A minibinder on the C-terminal helix of Carboxylicivirga peptide deformylase

The surface covered here is mostly one face of a helix near the C-terminal end of peptide deformylase from Carboxylicivirga, an enzyme that removes the formyl group from the start of newly made proteins. That face is a greasy strip of leucine, isoleucine, valine and aromatic side chains, edged by lysines and arginines. The binder is a single chain of 91 residues. No laboratory test stands behind anything below: the structures and the effects on binding alike are computed by models.

Target sequence: MIFPIAVYGHQVLRKKATKISANYPHLNEFLKDLWATLYRTDGIGLAAPQVGKSIRLFLIDLDVFKDEYPELKGFKKVFINAKLELLESPNKSFSEGCLSLPGIHQTIKRPDKIRIHYKDENFIEHTEEYEGFVARVIQHEYDHLEGHLFIDKLPRLKRIFVKLYVGLVKKRFSNAAYKTVSS

Starting binder sequence: MEELRRALRRLRRAAREDRPIMAELKRAIRLMLDNPDAEGIEVRLRRGPRPTLSLDGGTLRIRIDGETYEFDISDPEERRDVREALDFVPD

In silico complex, binder last:
């Protein structure tokens, strides 16, 4: 099944997602459908809240960047019940986009190093540290579990006018190349 | 003042015709920044996104999607900062 993507304005994107157990009903079917949904887009990550499920789960597949980052060949991970720690590091700026805000890109400052505690799809625990681009992508997807969107990280004045702009163009989000839902 | 009135008419027309309004909205806001002393300016758009703009007592107010943002444009530094932020977003 291909899920519609919840877009800016949908209440699910602002909820704090809840943890799940290994007994979560139909988890394997959900994961299969979530991966299928991600691959119908040009995205590299997808969080469960973005498909209307307010649970602490997200996917990342960075294999597409293996030419620039050879260590990312085959990088495909499921993060369940993740807990993120920001490590002492410089903030770095990078242009971000989001499937929940089609066509919107903004340069966002974020810490460069993180530690993440999570369970994989088999509920095996991992603790890993990441830096650079991988840390950036993980922080972006983790924000969805907290009810945050990447434009929230803009400085106040820019954030206000970006929100004004997004509010004016959001009716066109239904024109995205993938299915969307606004409420 | 005359330019501001013309910009507001163009903004209302764009909204009425269901055309994209961001360029006209940005022009109207810029003219309000150029005329911080203007009083009793209020624009309510009845079609499309329905933003509300007002300028009174040196306070520029922008309301969209139920949220209201206020700027003290009687302060030259805040006027400059608002103008720069406005230019940051696309038409």
């Amino acid at each position: 099944m291909i899920f519609p993507i919840a877009v800016y304005g949908h209440q699910v994107l602002r909820k704090k997602a809840t943890k799940i157990s290994a007994n979560y009903p139909h988890l394997n079917e959900f994961l299969k459908d979530l991966w299928a949904t991600l691959y119908r887009t040009d995205g590299i990550g997808l969080a469960a809240p973005q498909v209307g499920k307010s649970i602490r789960l997200f996917l990342i597949d960075l294999d597409v960047f293996k030419d620039e980052y050879p260590e990312l060949k085959g990088f495909k991970k499921v993060f369940i019940n993740a807990k993120l720690e920001l490590l002492e590091s410089p903030n770095k700026s990078f242009s971000e986009g989001c499937l929940s805000l089609p066509g919107i890109h903004q340069t966002i400052k974020r810490p460069d190093k993180i530690r993440i505690h999570y369970k994989d799809e088999n509920f095996i625990e991992h603790t890993e540290e990441y830096e650079g681009f991988v840390a950036r992508v993980i922080q972006h997807e983790y924000d969805h579990l907290e009810g945050h969107l990447f434009i929230d990280k803009l400085p106040r004045l820019k954030r206000i006018f970006v929100k004004l702009y997004v509010g004016l163009v959001k009716k066109r989000f239904s024109n995205a190349a993938y299915k969307t839902v606004s409420s | 003042m005359e330019e501001l009135r013309r910009a507001l008419r163009r903004l209302r027309r764009a909204a009425r015709e269901d055309r994209p309004i961001m360029a006209e909205l940005k022009r109207a806001i810029r003219l309000m920044l150029d005329n911080p002393d203007a009083e009793g300016i209020e624009v309510r758009l009845r079609r499309g996104p329905r933003p509300t703009l007002s300028l009174d007592g040196g306070t520029l107010r922008i309301r969209i999607d139920g949220e209201t943002y206020e700027f003290d444009i009687s302060d030259p530094e805040e006027r400059r900062d608002v103008r720069e932020a406005l230019d940051f977003v696309p038409d």

On the target, the strip runs through Leu157, Ile160, Phe161, Val162, Leu164, Tyr165 and Leu168, with Lys158, Lys163, Lys170, Lys171 and Arg172 around it. The starting binder meets it with several segments. Met22 and Leu25, on its second helix, cover Tyr165 and Leu164. Ile62 and Ile64, on its second strand, reach Phe161, Leu164 and Leu168, while Tyr69 and Phe71, on the third strand, cover Ile160 and its neighbors. The third helix brings Val82, Ala85, Leu86 and Phe88, followed by Val89 and Pro90 in the tail. Loop residues Pro20, Ile21, Pro49 and Pro51 touch the far end, and Asp18 and Asp65 form salt bridges with Lys171 and Lys170. This design is the first running best.

The first mutant, D65S/F71W/P90M, is a poorer predicted binder than the running best, which stays in place. In the running best, loop residue Asp65 pairs with target Lys170, Phe71 on the third strand lies against Leu157, Ile160 and Phe161, and Pro90 in the tail touches Tyr165. The model gives no trustworthy placement for the mutant, so its new contacts cannot be read. One possible reason is that tryptophan is too large for the space Phe71 fills, but the three edits are not separated.

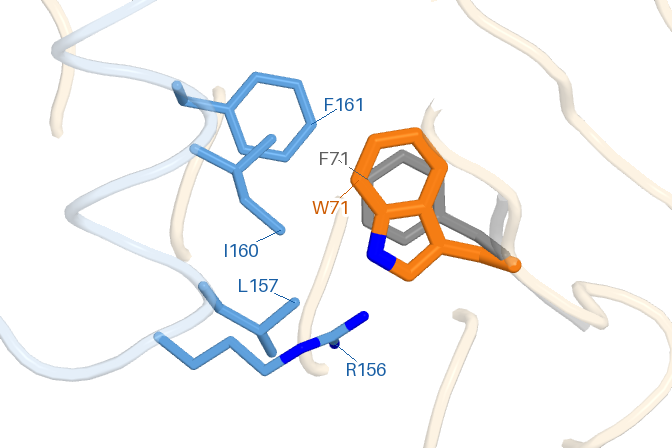
F71W laid onto the earlier design's pose, with the old side chain in gray, the new one in orange and target residues Arg156, Leu157, Ile160 and Phe161 in blue. Dashes in these pictures mark polar contacts in a single prediction; the description keeps to bonds found in a majority of the models.

The next mutant, I62V/A85G, is predicted to weaken binding greatly, and neither edit is kept. Ile62, on the second strand, touches target Phe161 and Leu164; Ala85, on the third helix, sits against Leu157 and Phe161. The mutant's own pose is too uncertain to interpret. Both edits trim hydrophobic bulk facing Phe161, which may be what costs the design, though the pair cannot be split.

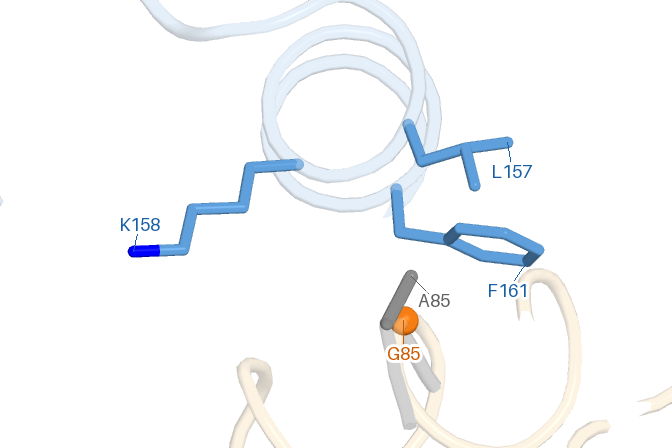
A85G on the binder's third helix, with target residues Leu157, Lys158 and Phe161.

P51F/F88Q leaves predicted binding about the same, so the running best does not change. Loop residue Pro51 loses its hold on target Leu168, as Phe51 settles on nothing in particular. At the end of the third helix, Phe88 lies over Gln106, Lys158 and Val162, whereas Gln88 only grazes Lys158; nearby, Val89 also lets go of Val162. So much lost contact for so little predicted change suggests that these touches contribute little.

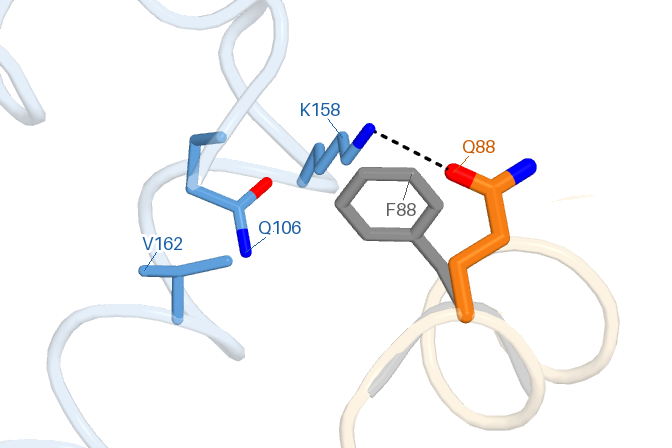
F88Q at the end of the third helix, with target residues Gln106, Lys158 and Val162.

With I62V/V82P, predicted binding is far weaker, and the running best stands. Ile62 covers target Phe161 and Leu164 from the second strand, and Val82 meets Phe161 from the third helix. What replaces those contacts is unknown, because the modelled complex is not reliable. Proline fits poorly within a helix, so V82P may disturb the segment that carries Ala85 and Leu86, but I62V comes with it and may share the blame.

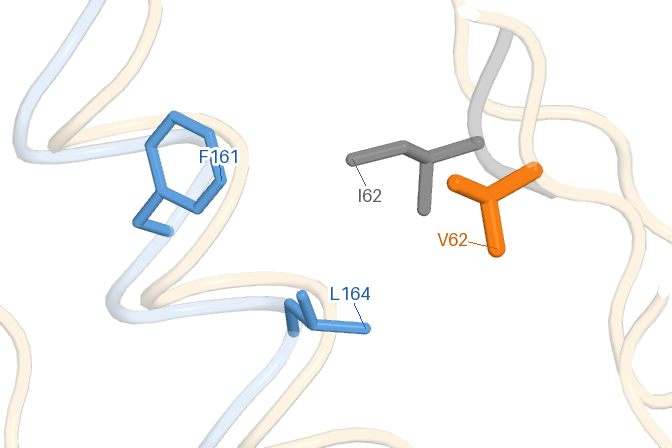
I62V laid onto the earlier design's pose, with target residues Phe161 and Leu164.

I62A/D65S is a much poorer predicted binder, and it is set aside. Position 62 goes from a side chain that covers Phe161 and Leu164 on the target to a small methyl group, and position 65 gives up the charge that pairs with Lys170. The model does not settle on a dependable pose. The likelier cost is the hydrophobic surface lost at position 62, although the joint edit does not prove it.

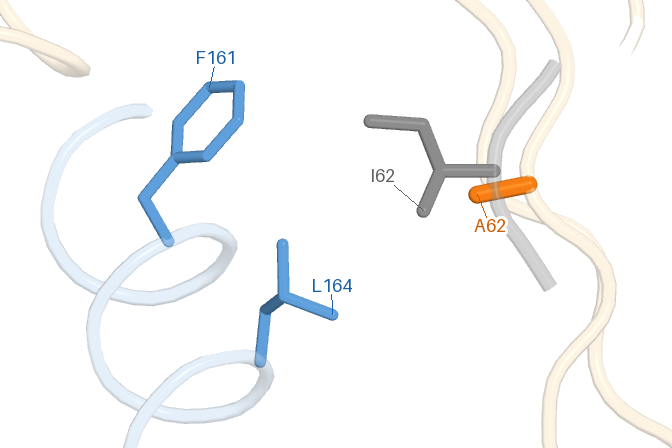
I62A laid onto the earlier design's pose, with target residues Phe161 and Leu164.

I21V/V82G has essentially no effect on predicted binding, and the running best remains. In the loop before the second helix, Val21 just brushes target Leu168, where Ile21 had rested firmly. On the third helix, Gly82 skims Leu157 and Phe161 in place of Val82's contact with Phe161. Phe88 loses Gln106 and Val162, and Val89 loses Val162. In return, Ile29 reaches Phe161, Pro51 reaches Leu164, and the backbone of Glu70 hydrogen-bonds to Arg156. These gains may offset the losses.

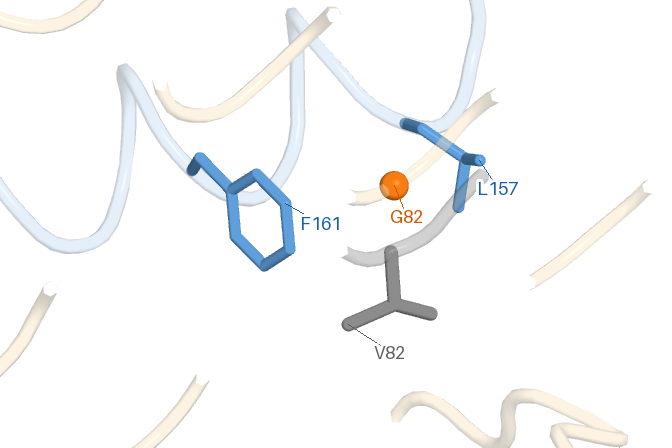
V82G on the third helix, with target residues Leu157 and Phe161.

For L25I/P49K/I64L, predicted binding again holds level, and none of the edits is carried forward. Ile25, on the second helix, only skims target Leu164 and Leu168, where Leu25 had a firm contact with Leu164. Lys49, in a loop, gives up Pro49's contact with Leu168 and sits near Lys170, a like charge that should not help. Leu64, on the second strand, keeps Leu164 but not Leu168. Met22 and Pro51 both gain Leu164, while Ile62 loses it and Pro51 leaves Leu168; Arg50 also comes close to Lys171. The net result is a reshuffle with no clear winner.

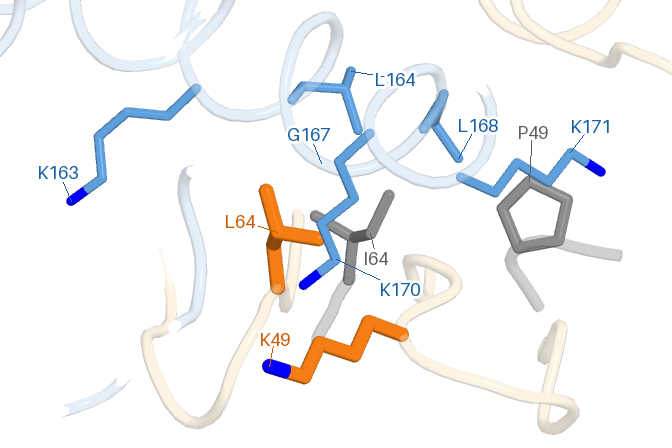
I64L and P49K, with target residues Lys163, Leu164, Gly167, Leu168, Lys170 and Lys171.

I64V/A85L is predicted to impair binding severely, so the running best is retained. Ile64 touches target Leu164 and Leu168, and Ala85 sits against Leu157 and Phe161. No believable arrangement emerges for Val64 or Leu85. Leucine may be too bulky for the place alanine occupies, but the shorter Val64 changes at the same time.

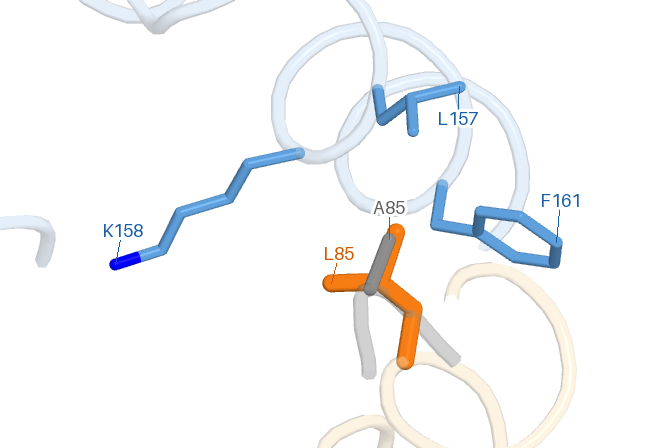
A85L on the third helix, with target residues Leu157, Lys158 and Phe161.

D18V/P20F is a far poorer predicted binder, and both edits are dropped. They fall in the loop leading into the second helix, where Asp18 forms a salt bridge with target Lys171 and Pro20 touches Arg172. The mutant's pose cannot be relied on. Valine carries no charge to pair with Lys171, which may explain part of the drop; the share due to Phe20 is unknown.

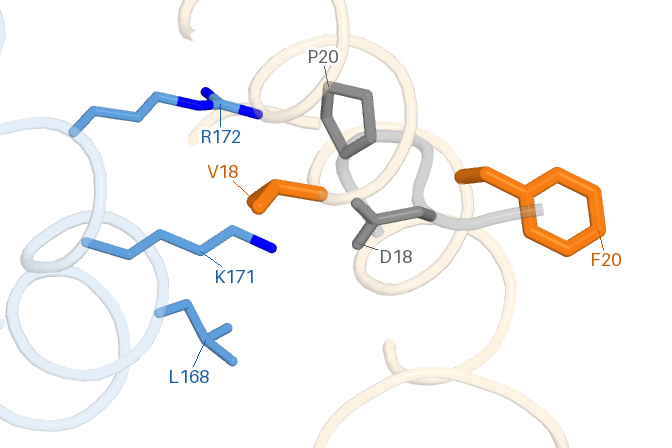
D18V and P20F laid onto the earlier design's pose, with target residues Leu168, Lys171 and Arg172.

A85G/V89I is likewise predicted to weaken binding by a wide margin, and it is not adopted. Ala85 sits on target Leu157 and Phe161, and Val89, just past the helix, touches Phe161, Val162 and Tyr165. The model is unsure where either new residue goes. Glycine has no side chain to offer Leu157 and Phe161, a plausible cause, but V89I is not tested apart from it.

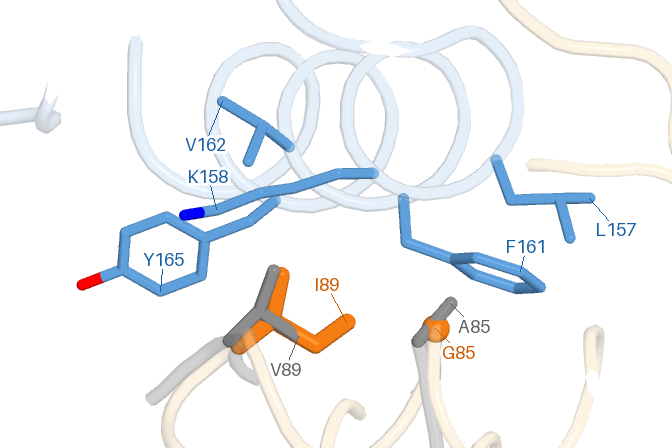
V89I and A85G, with target residues Leu157, Lys158, Phe161, Val162 and Tyr165.

M22P/Y69F/F88M is predicted to be a much weaker binder, and the running best is untouched. Met22, on the second helix, covers target Tyr165; Tyr69, on the third strand, covers Ile160; Phe88 lies over Gln106, Lys158 and Val162. The modelled pose is again too doubtful to show what follows. Proline inside a helix is a likely source of trouble, though three edits move together.

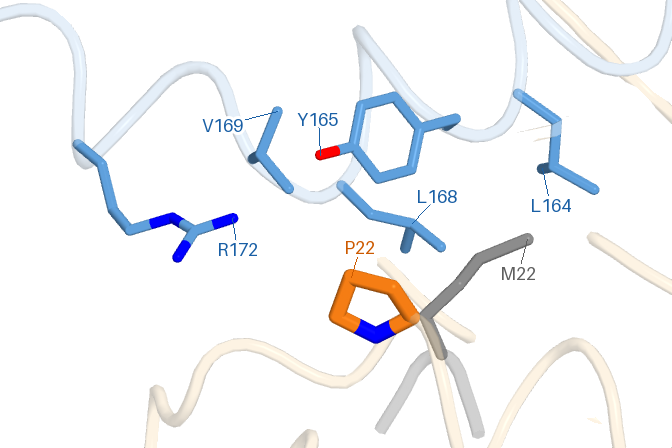
M22P on the second helix, with target residues Leu164, Tyr165, Leu168, Val169 and Arg172.

I64L/V82I is a better predicted binder, and it becomes the running best. Leu64, on the second strand, keeps its contact with target Leu164 and trades Leu168 for Gly167. Ile82, on the third helix, still lies against Phe161, as Val82 did. Isoleucine offers Phe161 a little more hydrophobic surface than valine, which may help, but the two edits are not isolated.

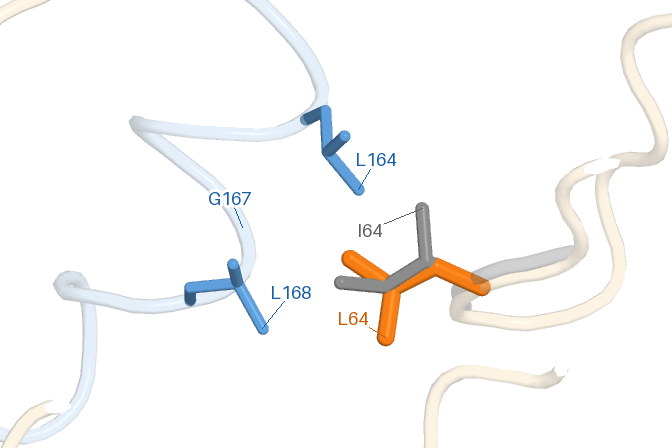
I64L on the second strand, with target residues Leu164, Gly167 and Leu168.

I62L/F88E is predicted to strengthen binding, and both edits join the running best. Leu62 holds target Leu164 but gives up firm contact with Phe161. Glu88 stays against Lys158 and adds a salt bridge to it, where Phe88 offered only contact. Pro51 gains Leu164 and Leu64 gains Lys163, while Asp65 loses its salt bridge with Lys170 and Val89 loses Val162. The new opposite charge beside Lys158 is the most readable benefit, though I62L may also contribute.

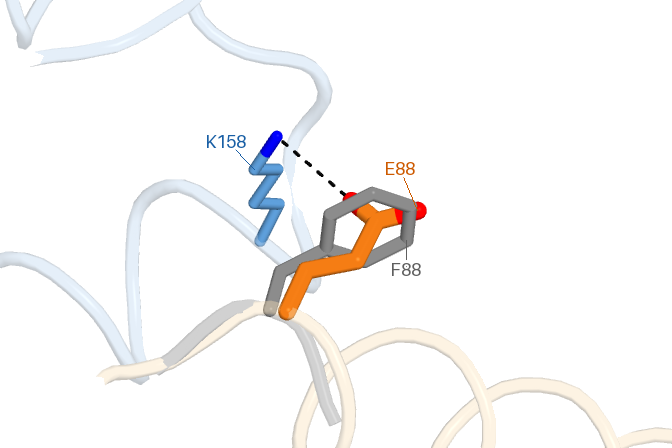
F88E at the end of the third helix, with target residue Lys158.

With L25Y/V43L/P49S, predicted binding is stronger, and the mutant replaces the running best. Tyr25, on the second helix, covers both target Leu164 and Leu168, where Leu25 touches only Leu164. Loop positions 43 and 49 make no lasting contact before or after. Met22 gains Leu164 and Val89 gains Val162, although Arg50 comes near the like-charged Lys171. The larger aromatic ring at position 25 plausibly accounts for the wider cover, but the loop edits cannot be ruled out.

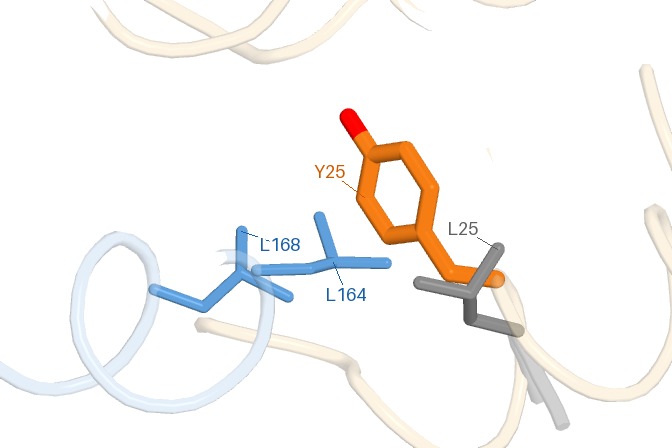
L25Y on the second helix, with target residues Leu164 and Leu168.

I21M/L86Y is a poorer predicted binder, and the running best is kept. Met21 takes firm hold of target Leu168, which Ile21 now only grazes, and Tyr86, on the third helix, still lies against Phe161 as Leu86 does. The contacts therefore do not explain the loss.

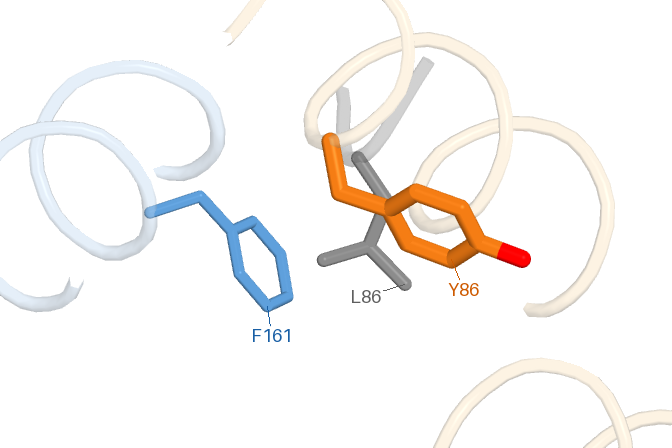
L86Y on the third helix, with target residue Phe161.

L62H/A85Y is predicted to impair binding heavily, and it goes no further. Leu62 lightly touches target Ile160, Phe161 and Leu164, and Ala85 sits against Leu157 and Phe161. The model cannot place the mutant with any assurance. Tyrosine is far larger than alanine and may not fit so close to the target helix, but the polar His62 could matter as well.

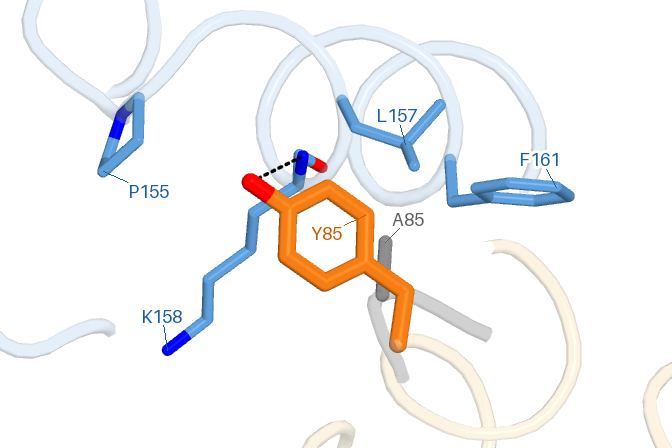
A85Y on the third helix, with target residues Pro155, Leu157, Lys158 and Phe161.

P20L/L64Y is predicted to improve binding, and it takes over as the running best. Leu20, in the loop, makes slight contact with target Leu168, where Pro20 made slight contact with Arg172. Tyr64's side chain hydrogen-bonds to the backbone of Ile160 and covers Ile160, Lys163 and Leu164, where Leu64 reaches only the last two. Met22 and Leu62 both gain Phe161, and Arg50 is no longer close to Lys171. A side chain that is both aromatic and able to hydrogen-bond may suit this spot, though P20L is not separated from it.

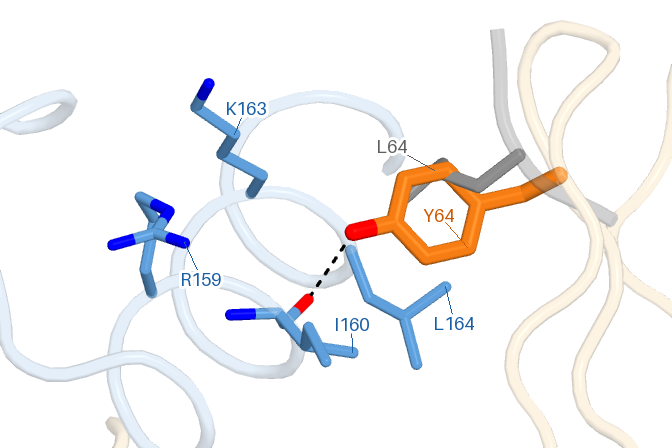
L64Y on the second strand, with target residues Arg159, Ile160, Lys163 and Leu164.

This last mutant is the best design overall, and its predicted binding is far stronger than that of the starting design. It carries P20L, L25Y, V43L, P49S, I62L, I64Y, V82I and F88E.

Final binder sequence: MEELRRALRRLRRAAREDRLIMAEYKRAIRLMLDNPDAEGIELRLRRGSRPTLSLDGGTLRLRYDGETYEFDISDPEERRDIREALDEVPD

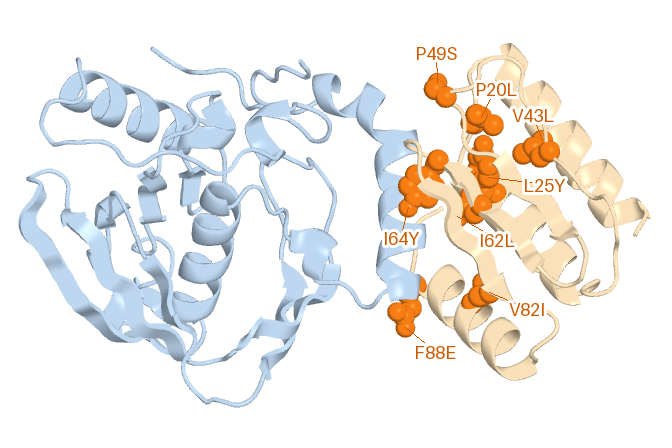
The whole final complex, with the target in pale blue, the binder in pale orange and the side chains that differ from the start as orange spheres.

What this target wants, as far as the predictions go, is a hydrophobic cover over Leu157, Ile160, Phe161, Leu164, Tyr165 and Leu168, with acidic side chains at the basic edge. In the final model, Met22, Leu62, Phe71, Ile82, Ala85, Leu86 and Val89 all meet Phe161, the center of the patch.

Position 85 favors alanine: glycine, leucine and tyrosine all come with large predicted losses, always alongside another edit. Position 62 favors a full-sized aliphatic side chain. Leucine appears in an improved design, while valine, alanine and histidine appear only in much poorer ones. Position 64 accepts leucine and does well with tyrosine, and position 25 also appears to favor tyrosine. Position 82 tolerates glycine and may gain from isoleucine, but proline is a risk there, as it is at position 22.

For charge, the predictions favor glutamate at position 88, facing Lys158, and aspartate at position 18, facing Lys171. Asp65 looks less essential, since its salt bridge disappears in a design that improves. A lysine at position 49 sits near Lys170 and brings no gain. Phe71 and Leu86 are best left alone until single edits show otherwise: the mutants that change them are predicted to be poorer, for reasons the contacts do not settle. Most of these lessons rest on edits made together, so testing them one at a time is the natural next step.